Researcher: What holds the starting design, a 93-residue minibinder, against its target, a secretion system C-terminal sorting domain-containing protein from Sunxiuqinia?

Target sequence: MKQALLYFTFSAFLLLFANVRAQEVSIPDQEDYQIEKIYPNPAKEYVFVDIFSKKYALVQFELIDILGNTVKKWEKMELTPGIQKIRLELQRFNAGFYLLKADNDGQVIIKRIRKL

Starting binder: SLPLYDEIANIIKSPASPANIALTVANLVFDKVEEVLDIEEKGGGGERERKELIRLLKRTRFKLRYQYADVPDPFINLLISFLEALLEIVESN

In silico complex, binder last:
Amino acid sequence: MKQALLYFTFSAFLLLFANVRAQEVSIPDQEDYQIEKIYPNPAKEYVFVDIFSKKYALVQFELIDILGNTVKKWEKMELTPGIQKIRLELQRFNAGFYLLKADNDGQVIIKRIRKL
Amino acid sequence: SLPLYDEIANIIKSPASPANIALTVANLVFDKVEEVLDIEEKGGGGERERKELIRLLKRTRFKLRYQYADVPDPFINLLISFLEALLEIVESN
Repeated sequence: MKQALLYFTFSAFLLLFANVRAQEVSIPDQEDYQIEKIYPNPAKEYVFVDIFSKKYALVQFELIDILGNTVKKWEKMELTPGIQKIRLELQRFNAGFYLLKADNDGQVIIKRIRKL
Repeated sequence: SLPLYDEIANIIKSPASPANIALTVANLVFDKVEEVLDIEEKGGGGERERKELIRLLKRTRFKLRYQYADVPDPFINLLISFLEALLEIVESN
């Protein structure tokens, strides 16, 4: 039962692996927003996120730990066109490695943060 | 010998191509999942090994996402999807 699923899953991986090797994929250049930098990194109590947006958008940030758990989900924030700086508080979280996930209507950007 | 996660982490950090990394790591995690599922089938136990496996798969996924955060790669993304499917198999009752 589980063994059959395992072999099927691995077979699917290998087939898709071969398809990726056969494809040439253009770099997506249709991002509606970009994270320019996150600092300080390593961080102690907070980070600044310098973010560019082409248009008005709603972005939601999540902090993800090494096991993939969302340890913080910030409220959705409005982005205006242009560059802006967002402050995210980190003092409540243990020292370690984290991923910062930004999500705008399914457009996901993932950045790394080391918290001291 | 090195724990399996340490071996996988070293492969992910290596100068090997993303395709070679993805294939090598996929084989290592496949072999480990197969081993743990065999333990569960034969002994009727294996809860500790299952929990260690889940932790291994989750940490591997995190390491890949961390290492490739700024440089997305279709082979690495496929490996991550494979890890997610393995987690569904292993975590199901």

Modeller: All the structures and effects on binding here come from computational prediction, with nothing measured in a laboratory. The binder covers two patches. Its second and fourth helices grip the target's hydrophobic N-terminal helix: binder Phe30, Leu78 and Phe82, among others, meet a stripe that includes target Leu6, Phe10, Phe13 and Phe17.

Its third helix lies against the target's strands and an adjoining loop, where binder Phe62 and Tyr66 rest on target Phe97 and Leu99. Close by, binder Asp70 forms salt bridges with target Lys111 and Arg112. Each step edits the binder and is compared with the parent sequence, the best design up to that point.

Researcher: The first step changes arginine 65 to tryptophan, in the third helix, where the arginine leans on target Leu99. What happens?

Modeller: The modelled interaction gets stronger, and this becomes the parent sequence. Trp65 keeps Leu99 and also reaches target Ile64 and Ile110, while binder Lys58 gains a hydrogen bond to target Asn69. A broad aromatic ring probably covers these greasy strand residues better than a flexible, charged chain.

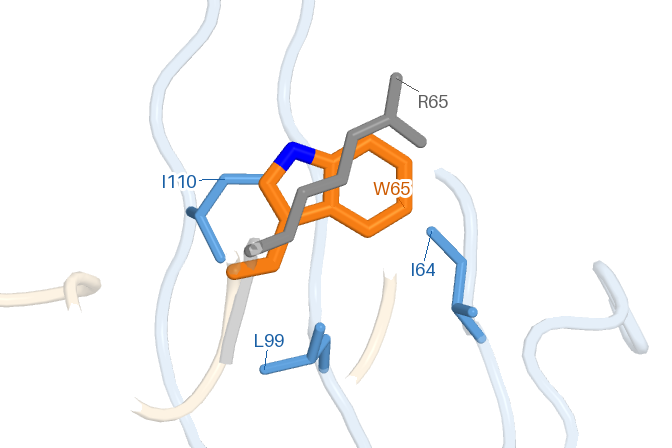
Arginine 65 to tryptophan beside target Ile64, Leu99 and Ile110, with the old side chain gray, the new one orange and target residues blue. Dashes in these pictures mark polar contacts in a single prediction; a bond that most other predictions lack is treated as absent in the text.

Researcher: In the second helix, Ala22 only grazes target Phe13 and Phe17. What about alanine 22 to serine?

Modeller: Predicted binding is unchanged, so the alanine stays. Serine is just as distant from the two rings, and its small hydroxyl seems to be tolerated.

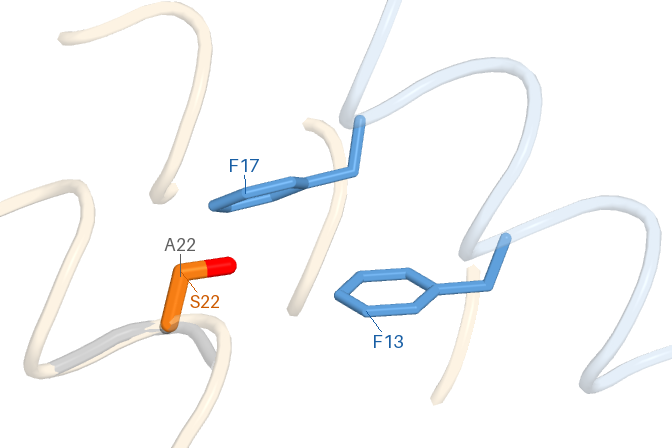
Alanine 22 to serine near target Phe13 and Phe17.

Researcher: Next come arginine 55 to glycine, in the third helix, and aspartate 73 to asparagine, in a loop. Neither original residue has a lasting contact with the target.

Modeller: The complex is predicted to be about as stable, and neither edit is kept. The replacements also stay clear of the target. Binder Pro72 loses its contact with target Ile27, at no apparent cost.

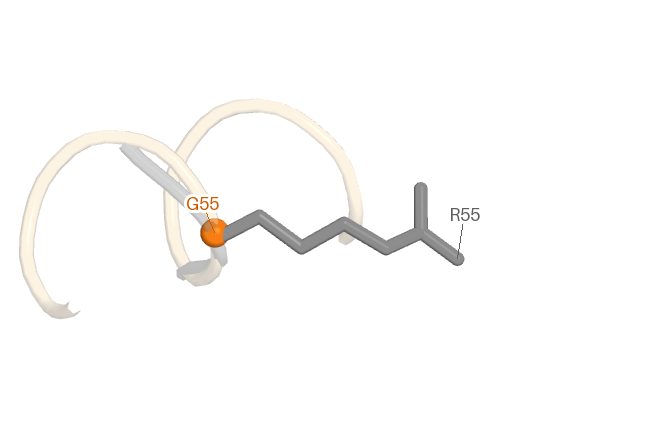
Arginine 55 to glycine, with no target residue near enough to draw.

Researcher: That loop proline touches target Ile27 in the parent sequence. How does proline 72 to tryptophan fare?

Modeller: The modelled interaction holds level, and Pro72 remains. The tryptophan spreads across target Val25, Ser26, Ile27 and Pro28, so touching more of the target is not enough in itself. That stretch may be too flexible to reward it.

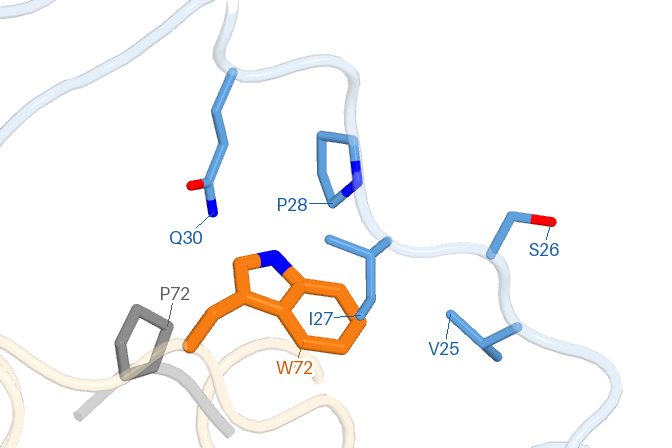
Proline 72 to tryptophan beside target Val25, Ser26, Ile27, Pro28 and Gln30.

Researcher: Now alanine 16 to tyrosine, at a loop position with no regular target contact, comes with tryptophan 65 to tyrosine, at the ring covering target Ile64, Leu99 and Ile110.

Modeller: The pair is predicted to impair binding and is dropped. Tyr16 finds no partner. Tyr65 keeps the same neighbours and adds a hydrogen bond to target Lys101, but binder Tyr66 slips off target Leu99. The smaller ring may fill the patch less well, though the two edits cannot be judged separately.

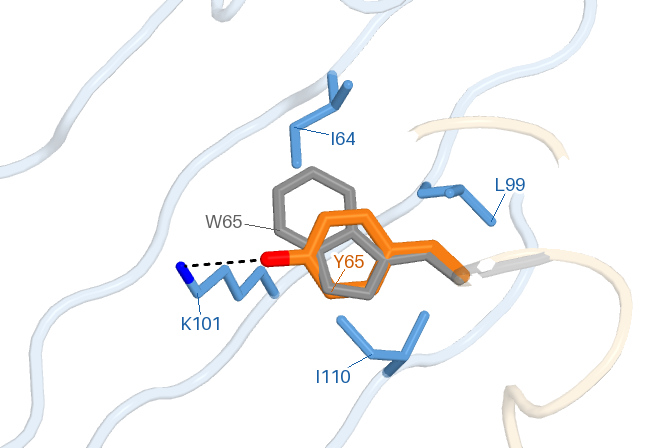
Tryptophan 65 to tyrosine among target Ile64, Leu99, Lys101 and Ile110.

Researcher: What about asparagine 20 to aspartate with glutamine 67 to arginine? Asn20, in the second helix, has no consistent partner, while Gln67, in the third, has a backbone hydrogen bond with target Arg112.

Modeller: Together they are predicted to stabilize the complex, and both enter the parent sequence. Asp20 forms a salt bridge with target Arg21, and Arg67 preserves the backbone bond. The new charge pair is a plausible reason, but neither edit can take the credit alone.

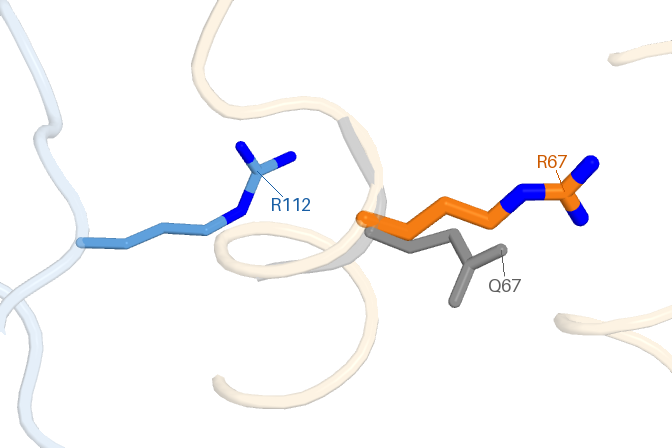
Glutamine 67 to arginine next to target Arg112.

Researcher: Val33, in the second helix, sits against target Leu6. Does valine 33 to threonine matter?

Modeller: It makes no real difference to predicted binding and is not adopted. Threonine has much the same branched shape as valine, which is probably why it still fits against Leu6.

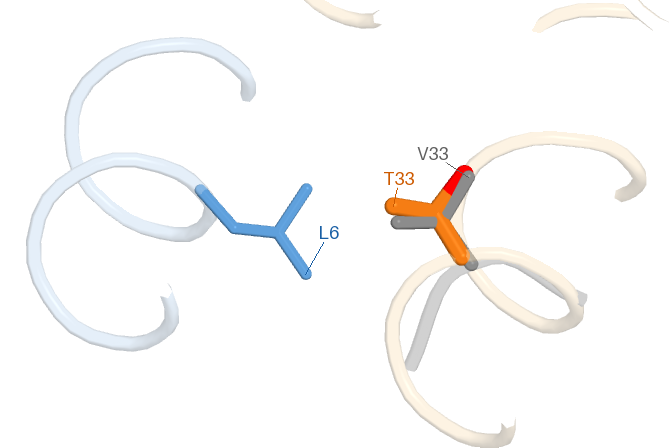
Valine 33 to threonine against target Leu6.

Researcher: In the loop after the third helix, Ala69 nestles against target Ile110 and Arg112. What does alanine 69 to lysine do?

Modeller: The modelled interaction gets much weaker, so the edit is discarded. Lys69 holds no stable contact and the binder shifts position. Its Lys58 lets go of target Gly68 and Asn69, and its Arg59 leaves target Leu67. A long, positive side chain probably suits neither the space the alanine occupies nor the charge of Arg112.

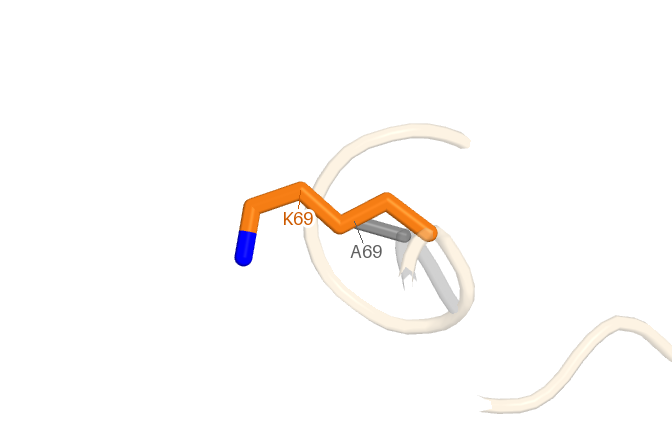
Alanine 69 to lysine, with the old binder overlaid on the new pose and no target residue close enough to draw.

Researcher: The next step pairs lysine 58 to arginine with arginine 67 to lysine, both in the third helix. Lys58 touches target Gly68 and hydrogen-bonds to target Asn69, and Arg67 has the backbone bond with target Arg112.

Modeller: Predicted stability stays about level, and the parent sequence stands. Arg58 remains on Gly68 but loses the bond to Asn69. Lys67 keeps the backbone bond, which needs no particular side chain. Both swaps conserve positive charge, perhaps explaining the tolerance.

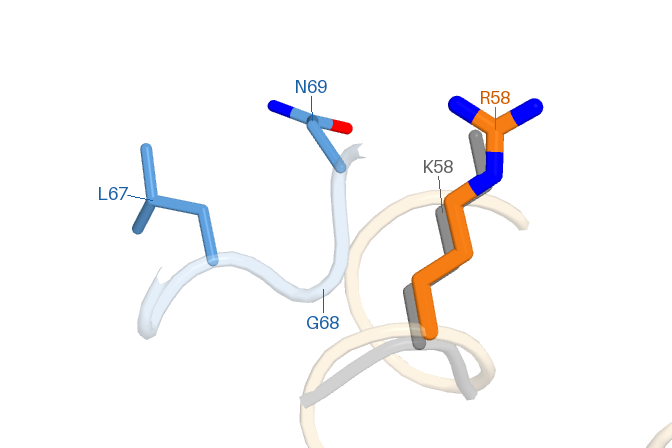
Lysine 58 to arginine beside target Leu67, Gly68 and Asn69.

Researcher: Phe30, in the second helix, contacts target Leu6, Tyr7 and Phe10. And if we change phenylalanine 30 to tyrosine?

Modeller: The modelled interaction is neither stronger nor weaker, so Phe30 stays. Tyrosine keeps Leu6 and Phe10 but loses Tyr7, as does binder Glu34, whose hydrogen bond there disappears. The retained ring packing seems to be sufficient.

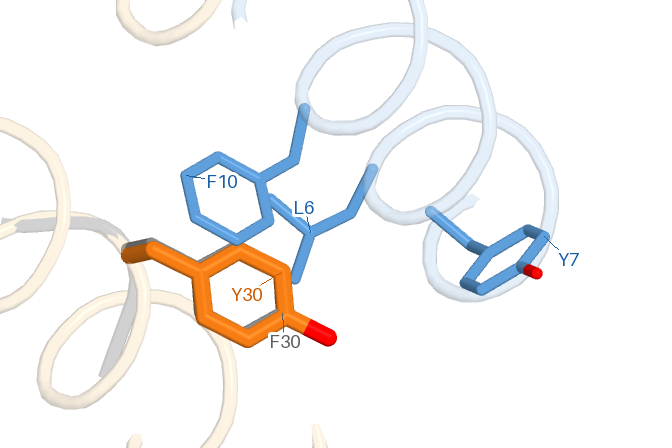
Phenylalanine 30 to tyrosine near target Leu6, Tyr7 and Phe10.

Researcher: Back at the alanine that skims target Phe13 and Phe17, what comes of alanine 22 to leucine?

Modeller: This edit is predicted to destabilize the complex and is left out. Leucine does settle against both rings, which looks like a good hydrophobic match, so the contacts do not explain the loss.

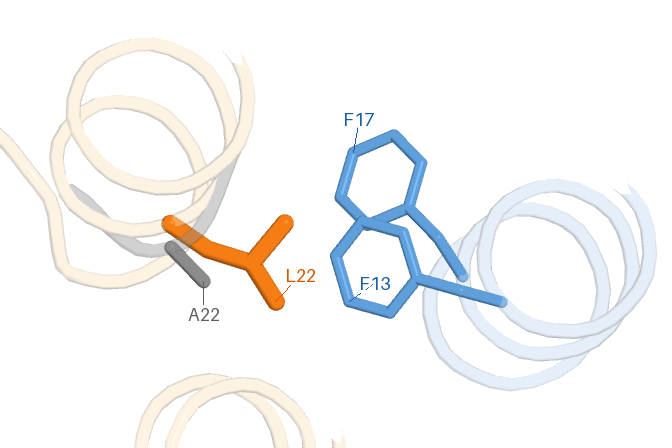
Alanine 22 to leucine beside target Phe13 and Phe17.

Researcher: Tyr66, in the third helix, lies on target Phe97, Leu99 and Arg112, with a backbone hydrogen bond to that arginine. What about tyrosine 66 to tryptophan?

Modeller: It is predicted to improve binding and joins the parent sequence. Trp66 has the same partners and the same backbone bond. Its larger ring presumably covers them more fully, and an aromatic face suits both hydrophobic side chains and the flat end of an arginine.

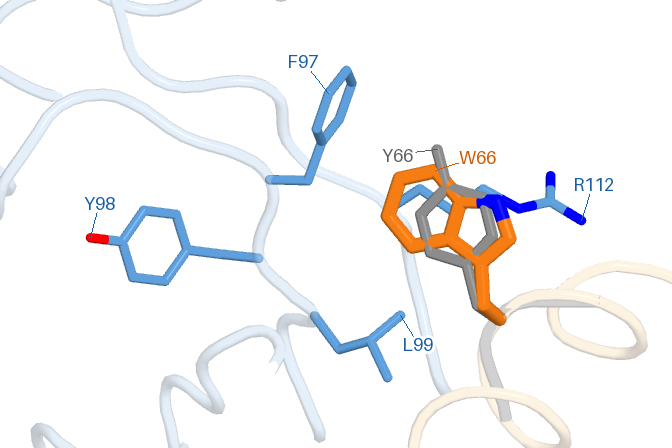
Tyrosine 66 to tryptophan beside target Phe97, Tyr98, Leu99 and Arg112.

Researcher: In the nearby loop, Asp70 now forms a salt bridge with target Arg112. How does aspartate 70 to glutamate compare?

Modeller: The complex looks equally stable in the prediction, and Asp70 is retained. The longer glutamate pairs with target Lys111 instead, apparently an even trade. Binder Arg61 also loses a hydrogen bond to the backbone of target Gly68.

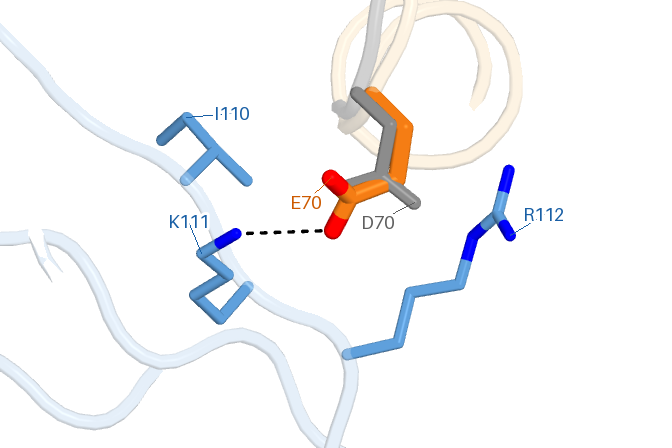
Aspartate 70 to glutamate near target Ile110, Lys111 and Arg112.

Researcher: This step combines valine 33 to threonine, against target Leu6, with alanine 85 to serine, in the fourth helix, where the alanine just brushes target Thr9.

Modeller: Predicted binding hardly moves, and neither edit is carried forward. Thr33 still meets Leu6, and Ser85 scarcely reaches Thr9. The salt bridge from binder Asp20 to target Arg21, which has lapsed in the parent sequence, reappears without evident benefit.

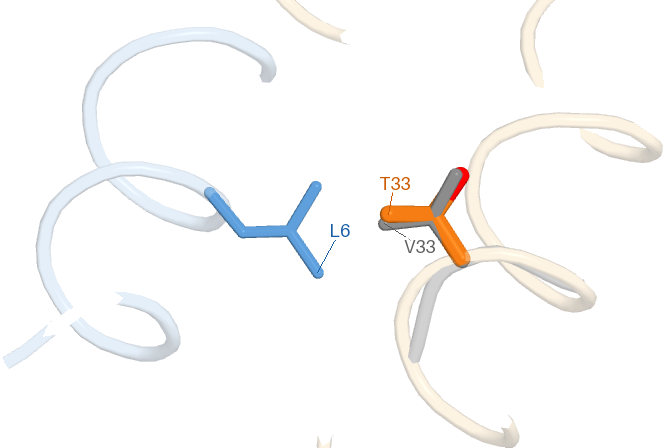
Valine 33 to threonine next to target Leu6.

Researcher: What about alanine 22 to phenylalanine, again at the fringe of target Phe13 and Phe17?

Modeller: The modelled interaction keeps its strength, and the alanine stays. Phe22 rests on Phe17, while target Phe13 trades binder Ala26 for binder Ser81. Since this larger residue is tolerated, bulk alone cannot explain the result with leucine.

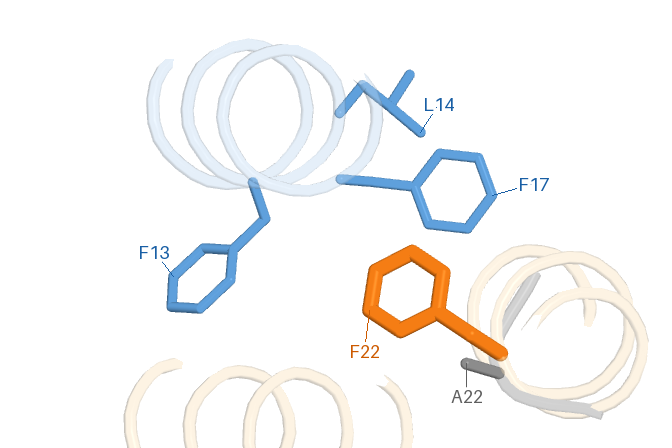
Alanine 22 to phenylalanine near target Phe13, Leu14 and Phe17.

Researcher: Asp38, in the second helix, is only just within reach of target Gln3. What follows from aspartate 38 to asparagine?

Modeller: No change in stability is predicted, so it is not taken up. Asn38 does hydrogen-bond to Gln3, but a bond at the edge of an interface probably gains little over bonding to water.

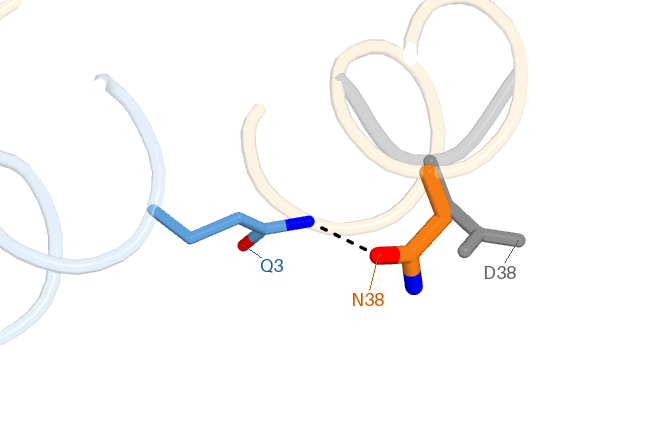
Aspartate 38 to asparagine beside target Gln3.

Researcher: Lys58 still touches target Gly68 and hydrogen-bonds to target Asn69. What does lysine 58 to glutamine do?

Modeller: It is predicted to impair binding severely, and the lysine stays. Gln58 remains on Gly68 but loses the Asn69 bond, and binder Arg61 loses its bond to the Gly68 backbone. Each of those bonds disappears harmlessly in an earlier step, the first with arginine here and the second with Glu70. The cause may therefore be losing both at once, or losing the positive charge that lysine and arginine share.

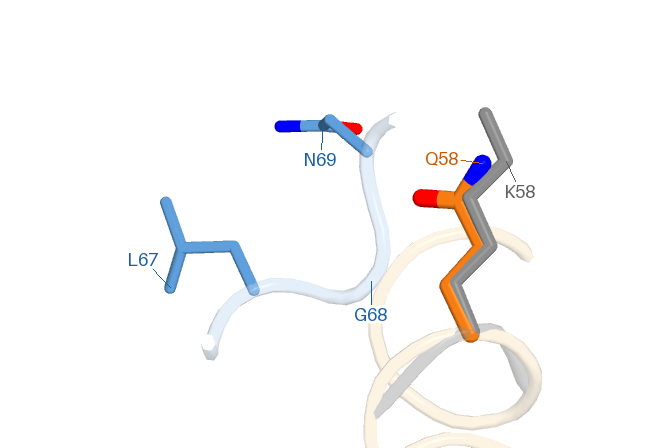
Lysine 58 to glutamine beside target Leu67, Gly68 and Asn69.

Researcher: How does valine 33 to threonine, at the contact with target Leu6, do alone in the current parent sequence?

Modeller: Once more the modelled interaction is essentially the same, and Val33 remains. Threonine holds on to Leu6, again suggesting that shape is enough here. Elsewhere, binder Asp20 pairs with target Arg21 and binder Pro74 touches target Ile27.

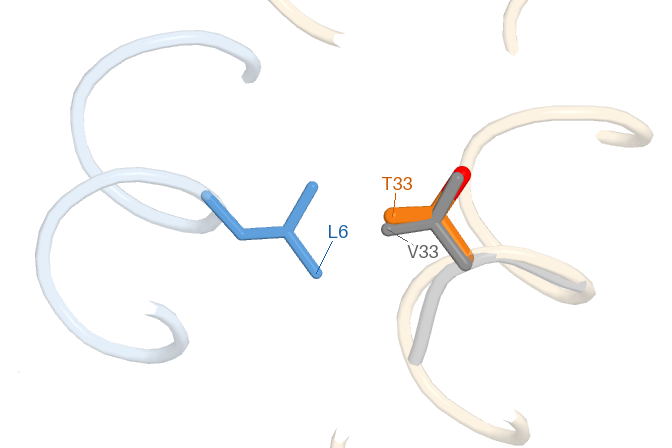
Valine 33 to threonine alongside target Leu6.

Researcher: And alanine 85 to serine by itself, where the alanine has only a glancing contact with target Thr9?

Modeller: Predicted binding is unaffected, and the edit is not kept. Serine likewise barely meets Thr9, so its hydroxyl seems to have little to offer. The bridge between binder Asp20 and target Arg21 shows up here too.

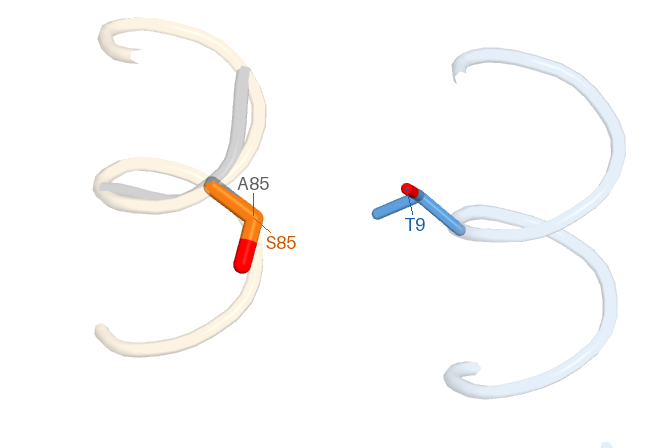
Alanine 85 to serine near target Thr9.

Researcher: Which design is best overall?

Modeller: The one carrying asparagine 20 to aspartate, arginine 65 to tryptophan, tyrosine 66 to tryptophan and glutamine 67 to arginine. Its modelled interaction is much stronger than the starting design's, and the interface is predicted with confidence.

Final binder: SLPLYDEIANIIKSPASPADIALTVANLVFDKVEEVLDIEEKGGGGERERKELIRLLKRTRFKLWWRYADVPDPFINLLISFLEALLEIVESN

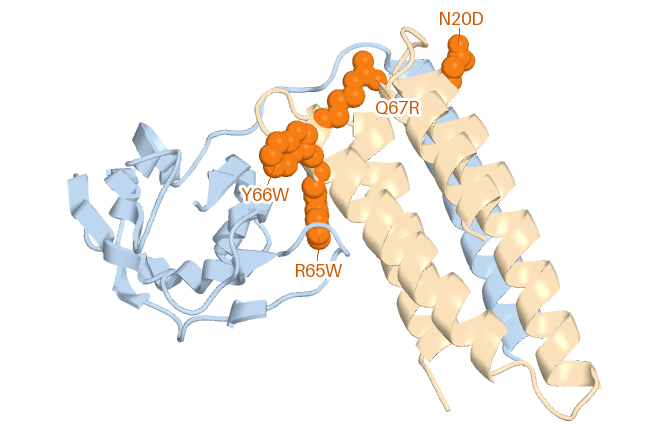
The whole final complex, with the target pale blue, the binder pale orange and the side chains that differ from the start as orange spheres.

Researcher: So what does this target want from a binder?

Modeller: The predictions favor large aromatic side chains over its strands. Tryptophans at binder positions 65 and 66, alongside Phe62, cover target Ile64, Phe97, Leu99 and Ile110. Around them, the predictions favor a positive residue at 58 facing target Gly68 and Asn69, and a small one at 69 against target Ile110 and Arg112. Either acid serves at 70, beside target Lys111 and Arg112. Asp20 and Arg67 are favored as a pair, though the salt bridge from Asp20 comes and goes.

The target's N-terminal helix is held by hydrophobic binder residues such as Leu23, Phe30, Leu37, Phe75, Leu78 and Phe82. Most of these are untested, and the conservative swaps at 30 and 33 change little.

The predictions argue against lysine at 69, glutamine at 58, leucine at 22 and the combination of tyrosines at 16 and 65. Extra contacts at the margins, as with Trp72 or Asn38, bring no predicted gain.